Designing a nanobody against a DUF3906 domain-containing protein from Bacillota

Target sequence: MQWQEVRSIYPDQYVLLEILDSHTEDNIQFVDEVALVRAIQDPDEATKELLKCKNNNIVYHTGQEKISIELRKKPLYRSR

Starting nanobody, numbered sequentially along the chain: QVQLVESGGGLVQTGGSLRLSCAASGRTDSIKIMGWFRQAPGKEREFVSSIESSGGRTFYANSVKGRFTISRDNAKNTVYLQMNSLKAEDTAVYYCAASLLYFGYGGRPSFYAYWGQGTQVTVSS

All structures and binding outcomes here came from computational prediction, and none was measured in an experiment.

1. F111L caused a large fall in predicted affinity. In the starting design, F111 in the nanobody's CDR3 loop lay against target D12 and H61, and its backbone formed a hydrogen bond with target Y14. The mutant could not be placed reliably on the target. Leucine is hydrophobic but smaller and branched, so the flat ring probably mattered.

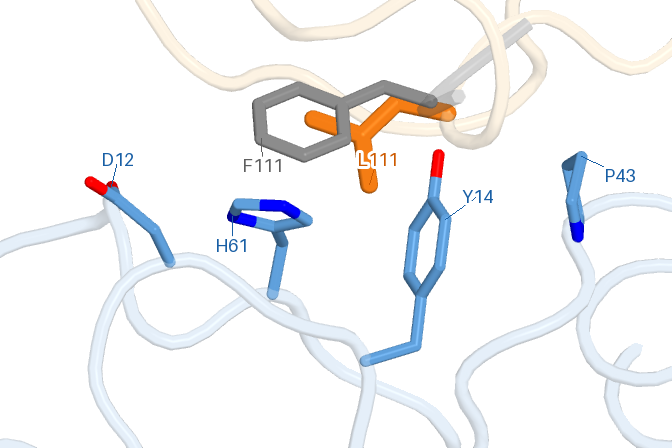
F111L beside target D12, Y14, P43 and H61, with the old side chain gray, the new one orange and the target's residues blue. Throughout, dashed lines are the polar contacts of just the one model drawn; the description keeps to bonds found in a majority of the models.

2. With Y105H, also in CDR3, predicted affinity rose. Y105 had formed a hydrogen bond with target D12, and H105 did the same, so the contacts alone did not explain the gain. Histidine's smaller ring, with an NH to donate, may have met the carboxylate at a better distance or angle. This mutant became the best design so far, and H105 was carried forward.

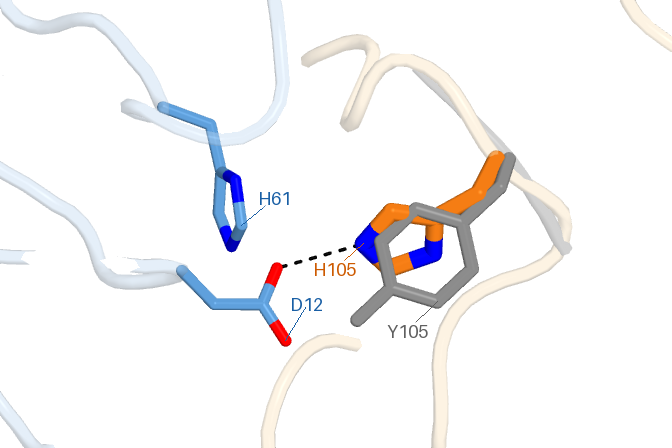
Y105H with target D12 and H61.

3. L100V lowered predicted affinity sharply relative to the best design so far. The nanobody's L100 had rested on T47 in a target helix, whereas the mutant had no dependable binding pose. Valine is one carbon shorter and branches closer to the backbone, so it may have failed to reach the helix.

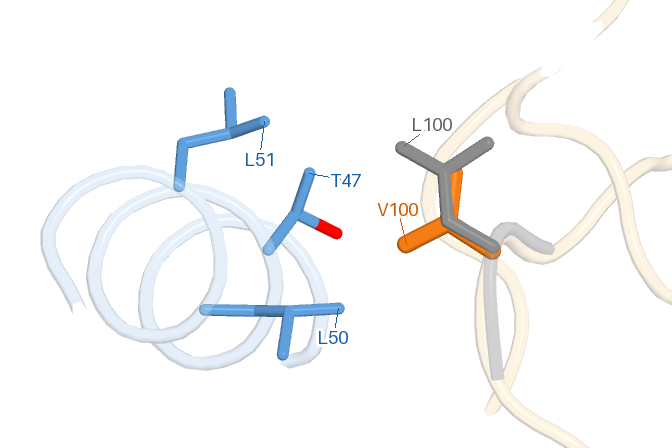
L100V near target T47, L50 and L51.

4. Predicted affinity fell steeply with S99N. The nanobody's S99 had only grazed target Y14. N99 formed a hydrogen bond with it, but the binder shifted: its L101 gained target A46 and T47 while losing V59, and its F103 picked up target Y60. Two hydrogen bonds disappeared, the backbone one from F103 to target Q64 and the one from H105 to target D12. The new bond apparently cost more in overall fit than it returned.

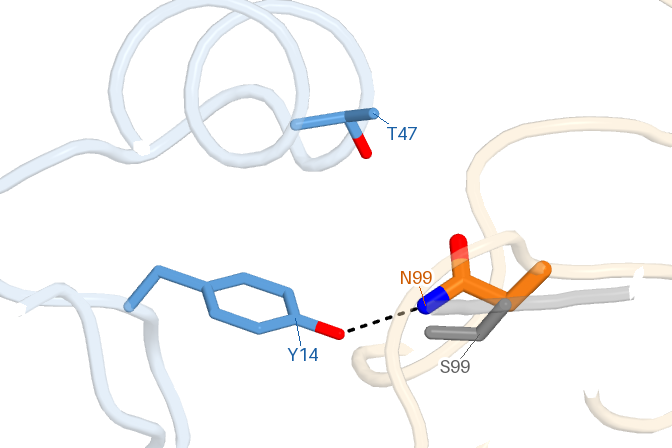
S99N with target Y14 and T47.

5. F111W produced a large drop in predicted affinity. The mutant had no reliable pose to show whether tryptophan could take over phenylalanine's packing against target D12 and H61. Since both a smaller aliphatic side chain and a larger aromatic one fared badly, this site seemed to select for size and shape together.

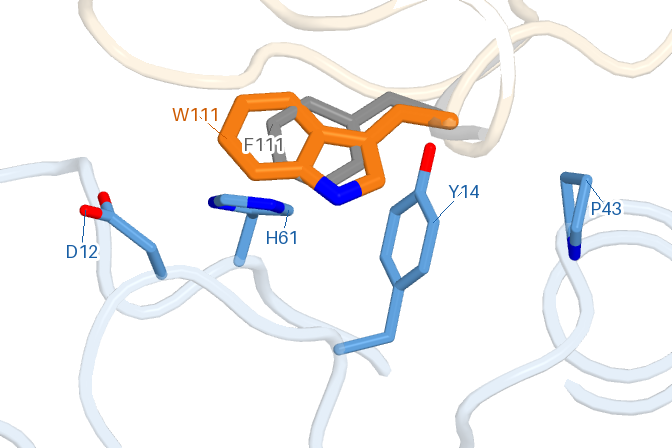
F111W among target D12, Y14, P43 and H61.

6. For A113L, predicted affinity fell a long way. The methyl group of the nanobody's A113 had sat against P43 in the target helix, and with leucine the placement became uncertain. Where an alanine already touches the target, three extra carbons can push the surfaces apart, which may have happened here.

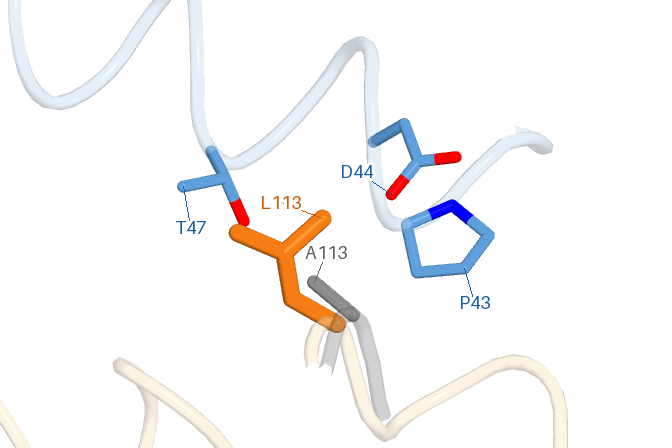
A113L next to target P43, D44 and T47.

7. Y112D sent predicted affinity far down. The nanobody's Y112 had made only marginal contact with target P43, yet the mutant yielded no trustworthy complex. The ring may have supported the shape of CDR3, and a negative charge may have been unwelcome near target D44 and E45.

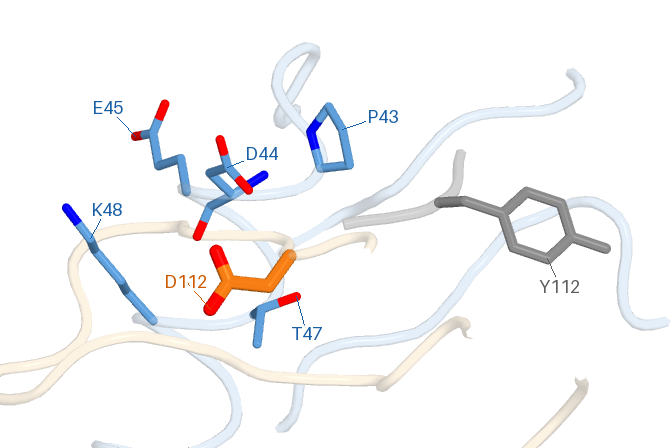
Y112D and target P43, D44, E45, T47 and K48.

8. Predicted affinity dropped heavily with F103Y. The nanobody's F103 had packed against target Y14 and H61 while forming a backbone-to-backbone hydrogen bond with target Q64. Adding one hydroxyl left the pose unresolved. The tip of the ring perhaps lacked either the room or a partner for a polar group.

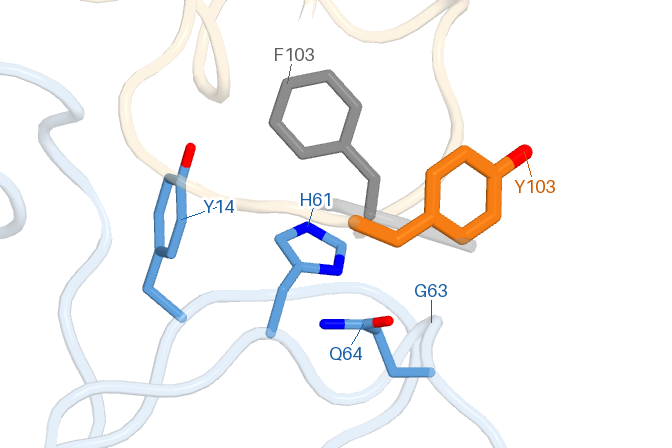
F103Y beside target Y14, H61, G63 and Q64.

9. S99R brought a steep fall in predicted affinity. Serine's light touch on target Y14 gave way to a complex that could not be modelled with confidence. Arginine can stack on a tyrosine ring, but like asparagine it needs more space than serine, and this part of CDR3 probably had little to spare.

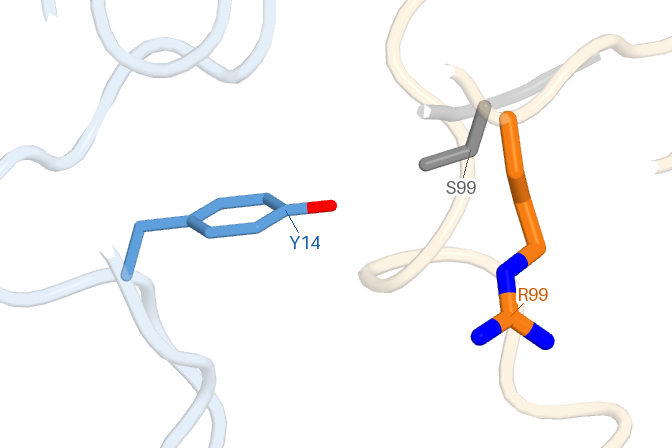
S99R with target Y14.

10. Under Y102W, predicted affinity fell greatly. The nanobody's Y102 had lain against Q64 in a target loop, and no dependable pose emerged with tryptophan. Aromatic character alone was evidently insufficient, and the broader double ring may have fitted the loop poorly.

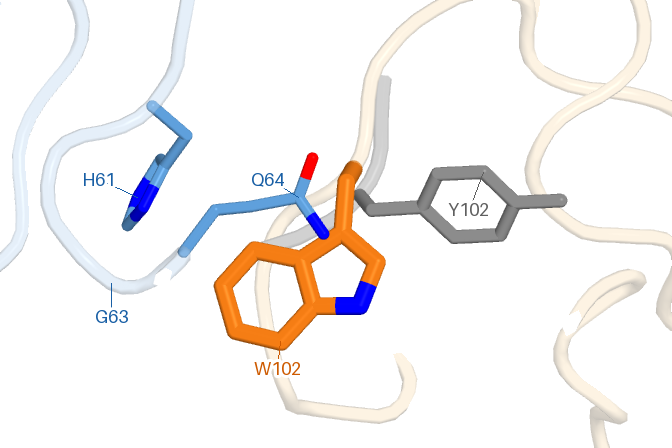
Y102W near target H61, G63 and Q64.

11. S99Y cut predicted affinity severely. A second tyrosine might in principle have packed against target Y14, which serine had only brushed, but the mutant found no convincing placement. Amide, charged and aromatic replacements had now all done badly, pointing to their greater size as the shared problem.

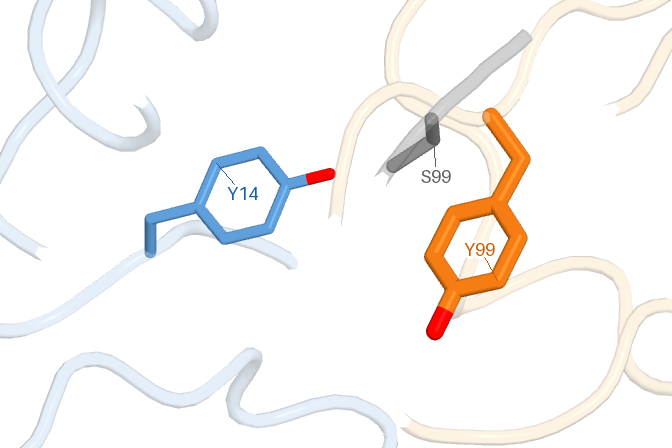
S99Y beside target Y14.

12. Y112F raised predicted affinity. Both the old tyrosine and the new phenylalanine only skimmed target P43, so no new contact accounted for the rise. Read alongside Y112D, the result suggested that this nanobody position favored a hydrophobic ring without a polar tip, perhaps to support the loop. F112 was kept with H105 in the new best design so far.

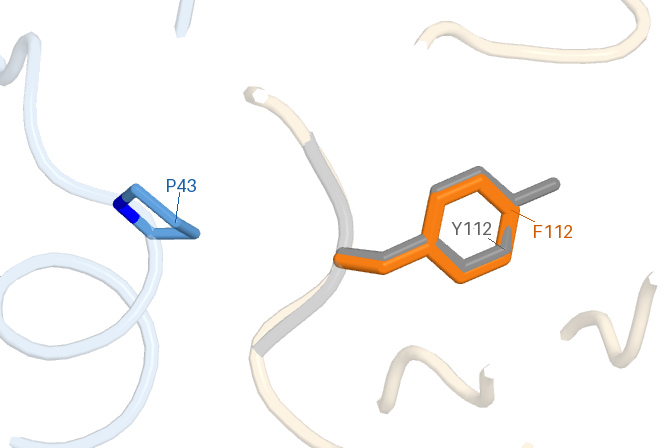
Y112F with target P43.

13. Predicted affinity fell with Y114K. The nanobody's Y114 had covered target T47, whereas K114 made no lasting contact with the target. Elsewhere, the binder's F103 lost its packing on target Y14. A flexible, charged side chain was probably a poor substitute for a ring that steadied the loop against the helix.

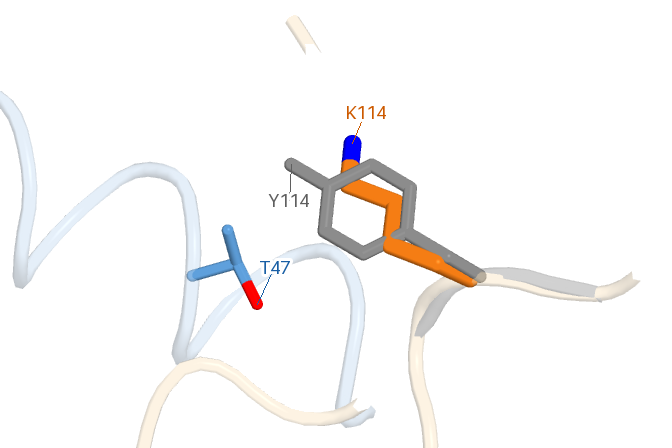
Y114K beside target T47.

14. Y102R led to a large fall in predicted affinity. In the best design so far, Y102 both packed on target Q64 and formed a hydrogen bond with it through the backbone. The arginine mutant had no reliable pose. Although any residue here retains the backbone atoms, the tyrosine side chain may have been what held them in position.

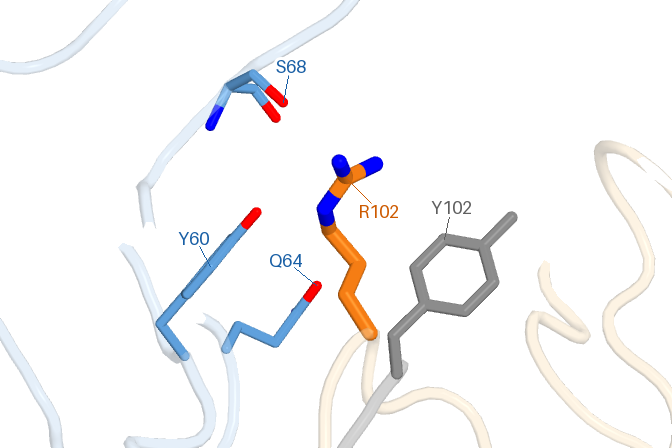
Y102R with target Y60, Q64 and S68.

15. S99Y, this time in the design carrying F112, again lowered predicted affinity by a wide margin. Serine's glancing contact with target Y14 was once more replaced by an uncertain complex. The edit at nanobody position 112 had apparently made no room for a ring at 99.

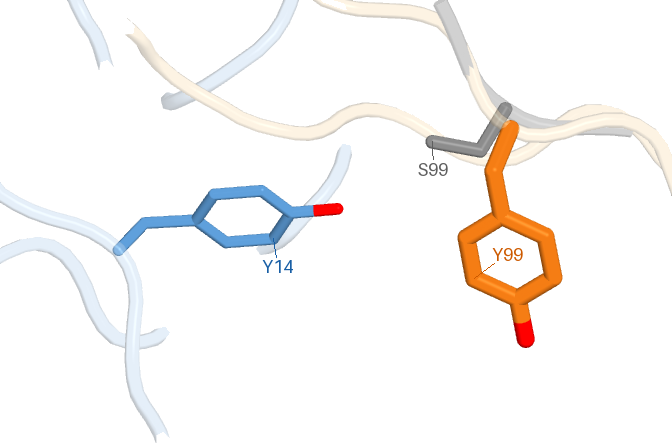
S99Y next to target Y14.

16. With R108G, predicted affinity plunged. The nanobody's R108 had formed a salt bridge with target D12, and the mutant could not be positioned with any certainty. Glycine removed the positive charge and also made the backbone more flexible, and either effect could have contributed.

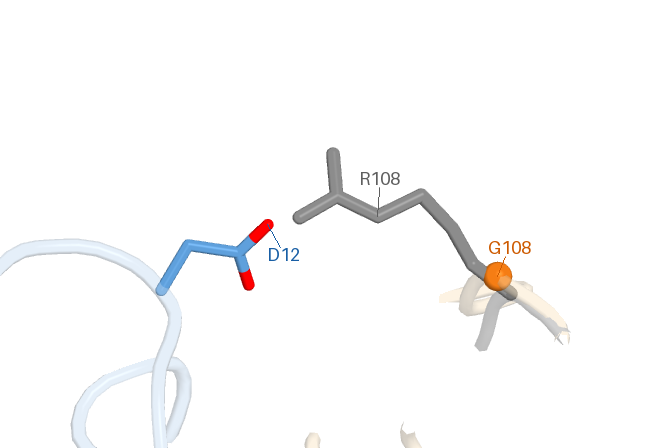
R108G with target D12.

17. L101I reduced predicted affinity drastically. The nanobody's L101 had nestled among target Y14, L50 and V59, a hydrophobic patch spanning strands and helix. Isoleucine gave no credible pose despite having the same atoms. Moving the branch toward the backbone probably spoiled the fit or strained the loop.

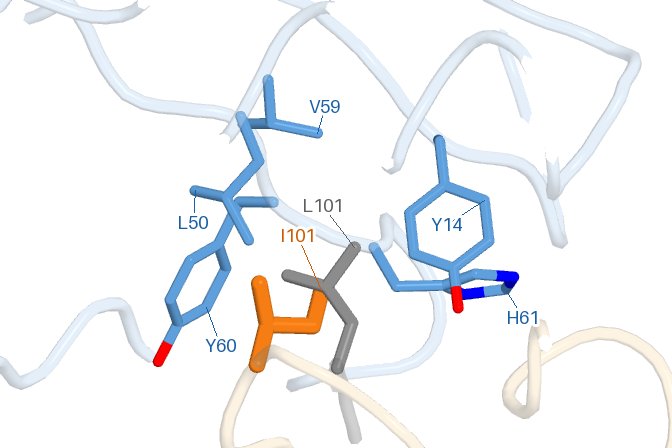
L101I among target Y14, L50, V59, Y60 and H61.

18. Predicted affinity fell far with G104T. The nanobody's G104 had just reached target G63 and Q64, and the threonine mutant's placement was unreliable. Glycine allows close approach and backbone angles that a branched residue resists, so its value probably lay in letting CDR3 turn here.

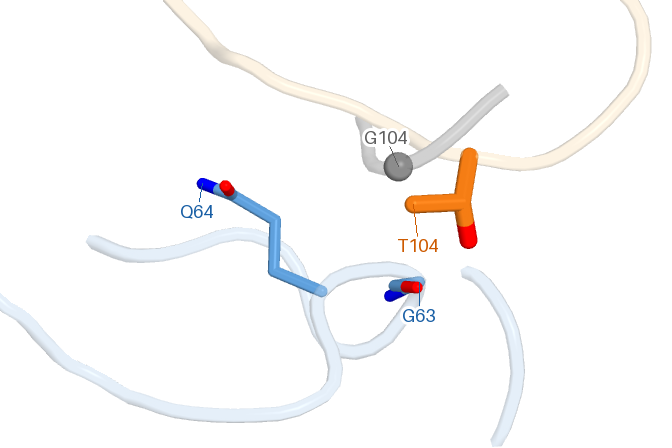
G104T near target G63 and Q64.

19. Y102L caused a sharp fall in predicted affinity. Tyrosine's packing and backbone hydrogen bond with target Q64 could not be confirmed for leucine, which gave no dependable complex. With tryptophan, arginine and leucine all unfavorable, the site seemed to need something close to tyrosine's shape, though the role of its hydroxyl was untested.

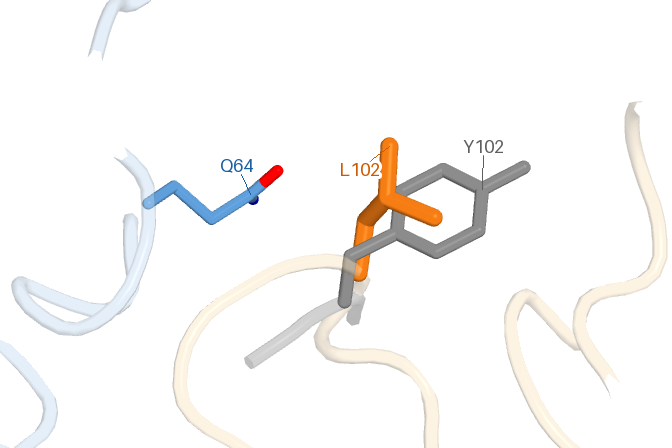
Y102L beside target Q64.

The best design overall was Y105H/Y112F. Its predicted affinity rose far above that of the starting nanobody, and its modelled interface was of moderate confidence.

Final sequence: QVQLVESGGGLVQTGGSLRLSCAASGRTDSIKIMGWFRQAPGKEREFVSSIESSGGRTFYANSVKGRFTISRDNAKNTVYLQMNSLKAEDTAVYYCAASLLYFGHGGRPSFFAYWGQGTQVTVSS

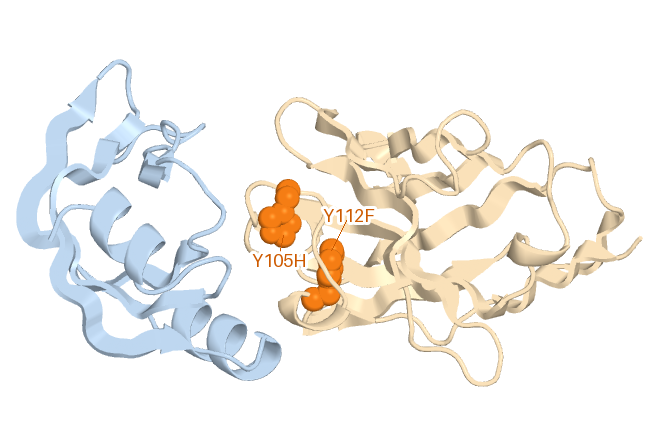
The final complex, with the target pale blue, the nanobody pale orange and the side chains that differ from the start as orange spheres.

In the predictions, CDR3 carried the interface. At target D12 they favored a positive charge and a compact hydrogen-bonding ring, supplied by the binder's R108 and H105. Around target Y14 and H61 they favored phenylalanines at binder positions 103 and 111, with leucine at 101 filling the patch of target Y14, L50 and V59. The binder's Y102 and F103 held target Q64 through backbone hydrogen bonds. Along the target helix, the preferred binder residues were L100 against T47 and L51, aromatic Y114 against T47, and small A113 against P43, with a nonpolar ring beside it at 112.

The predictions argued against enlarging the binder's S99, G104 or A113, putting charges at 102, 112 or 114, or removing R108. Even conservative swaps at 100, 101, 103 and 111 were costly, so the modelled surface appeared to want closely matched shapes as well as suitable chemistry.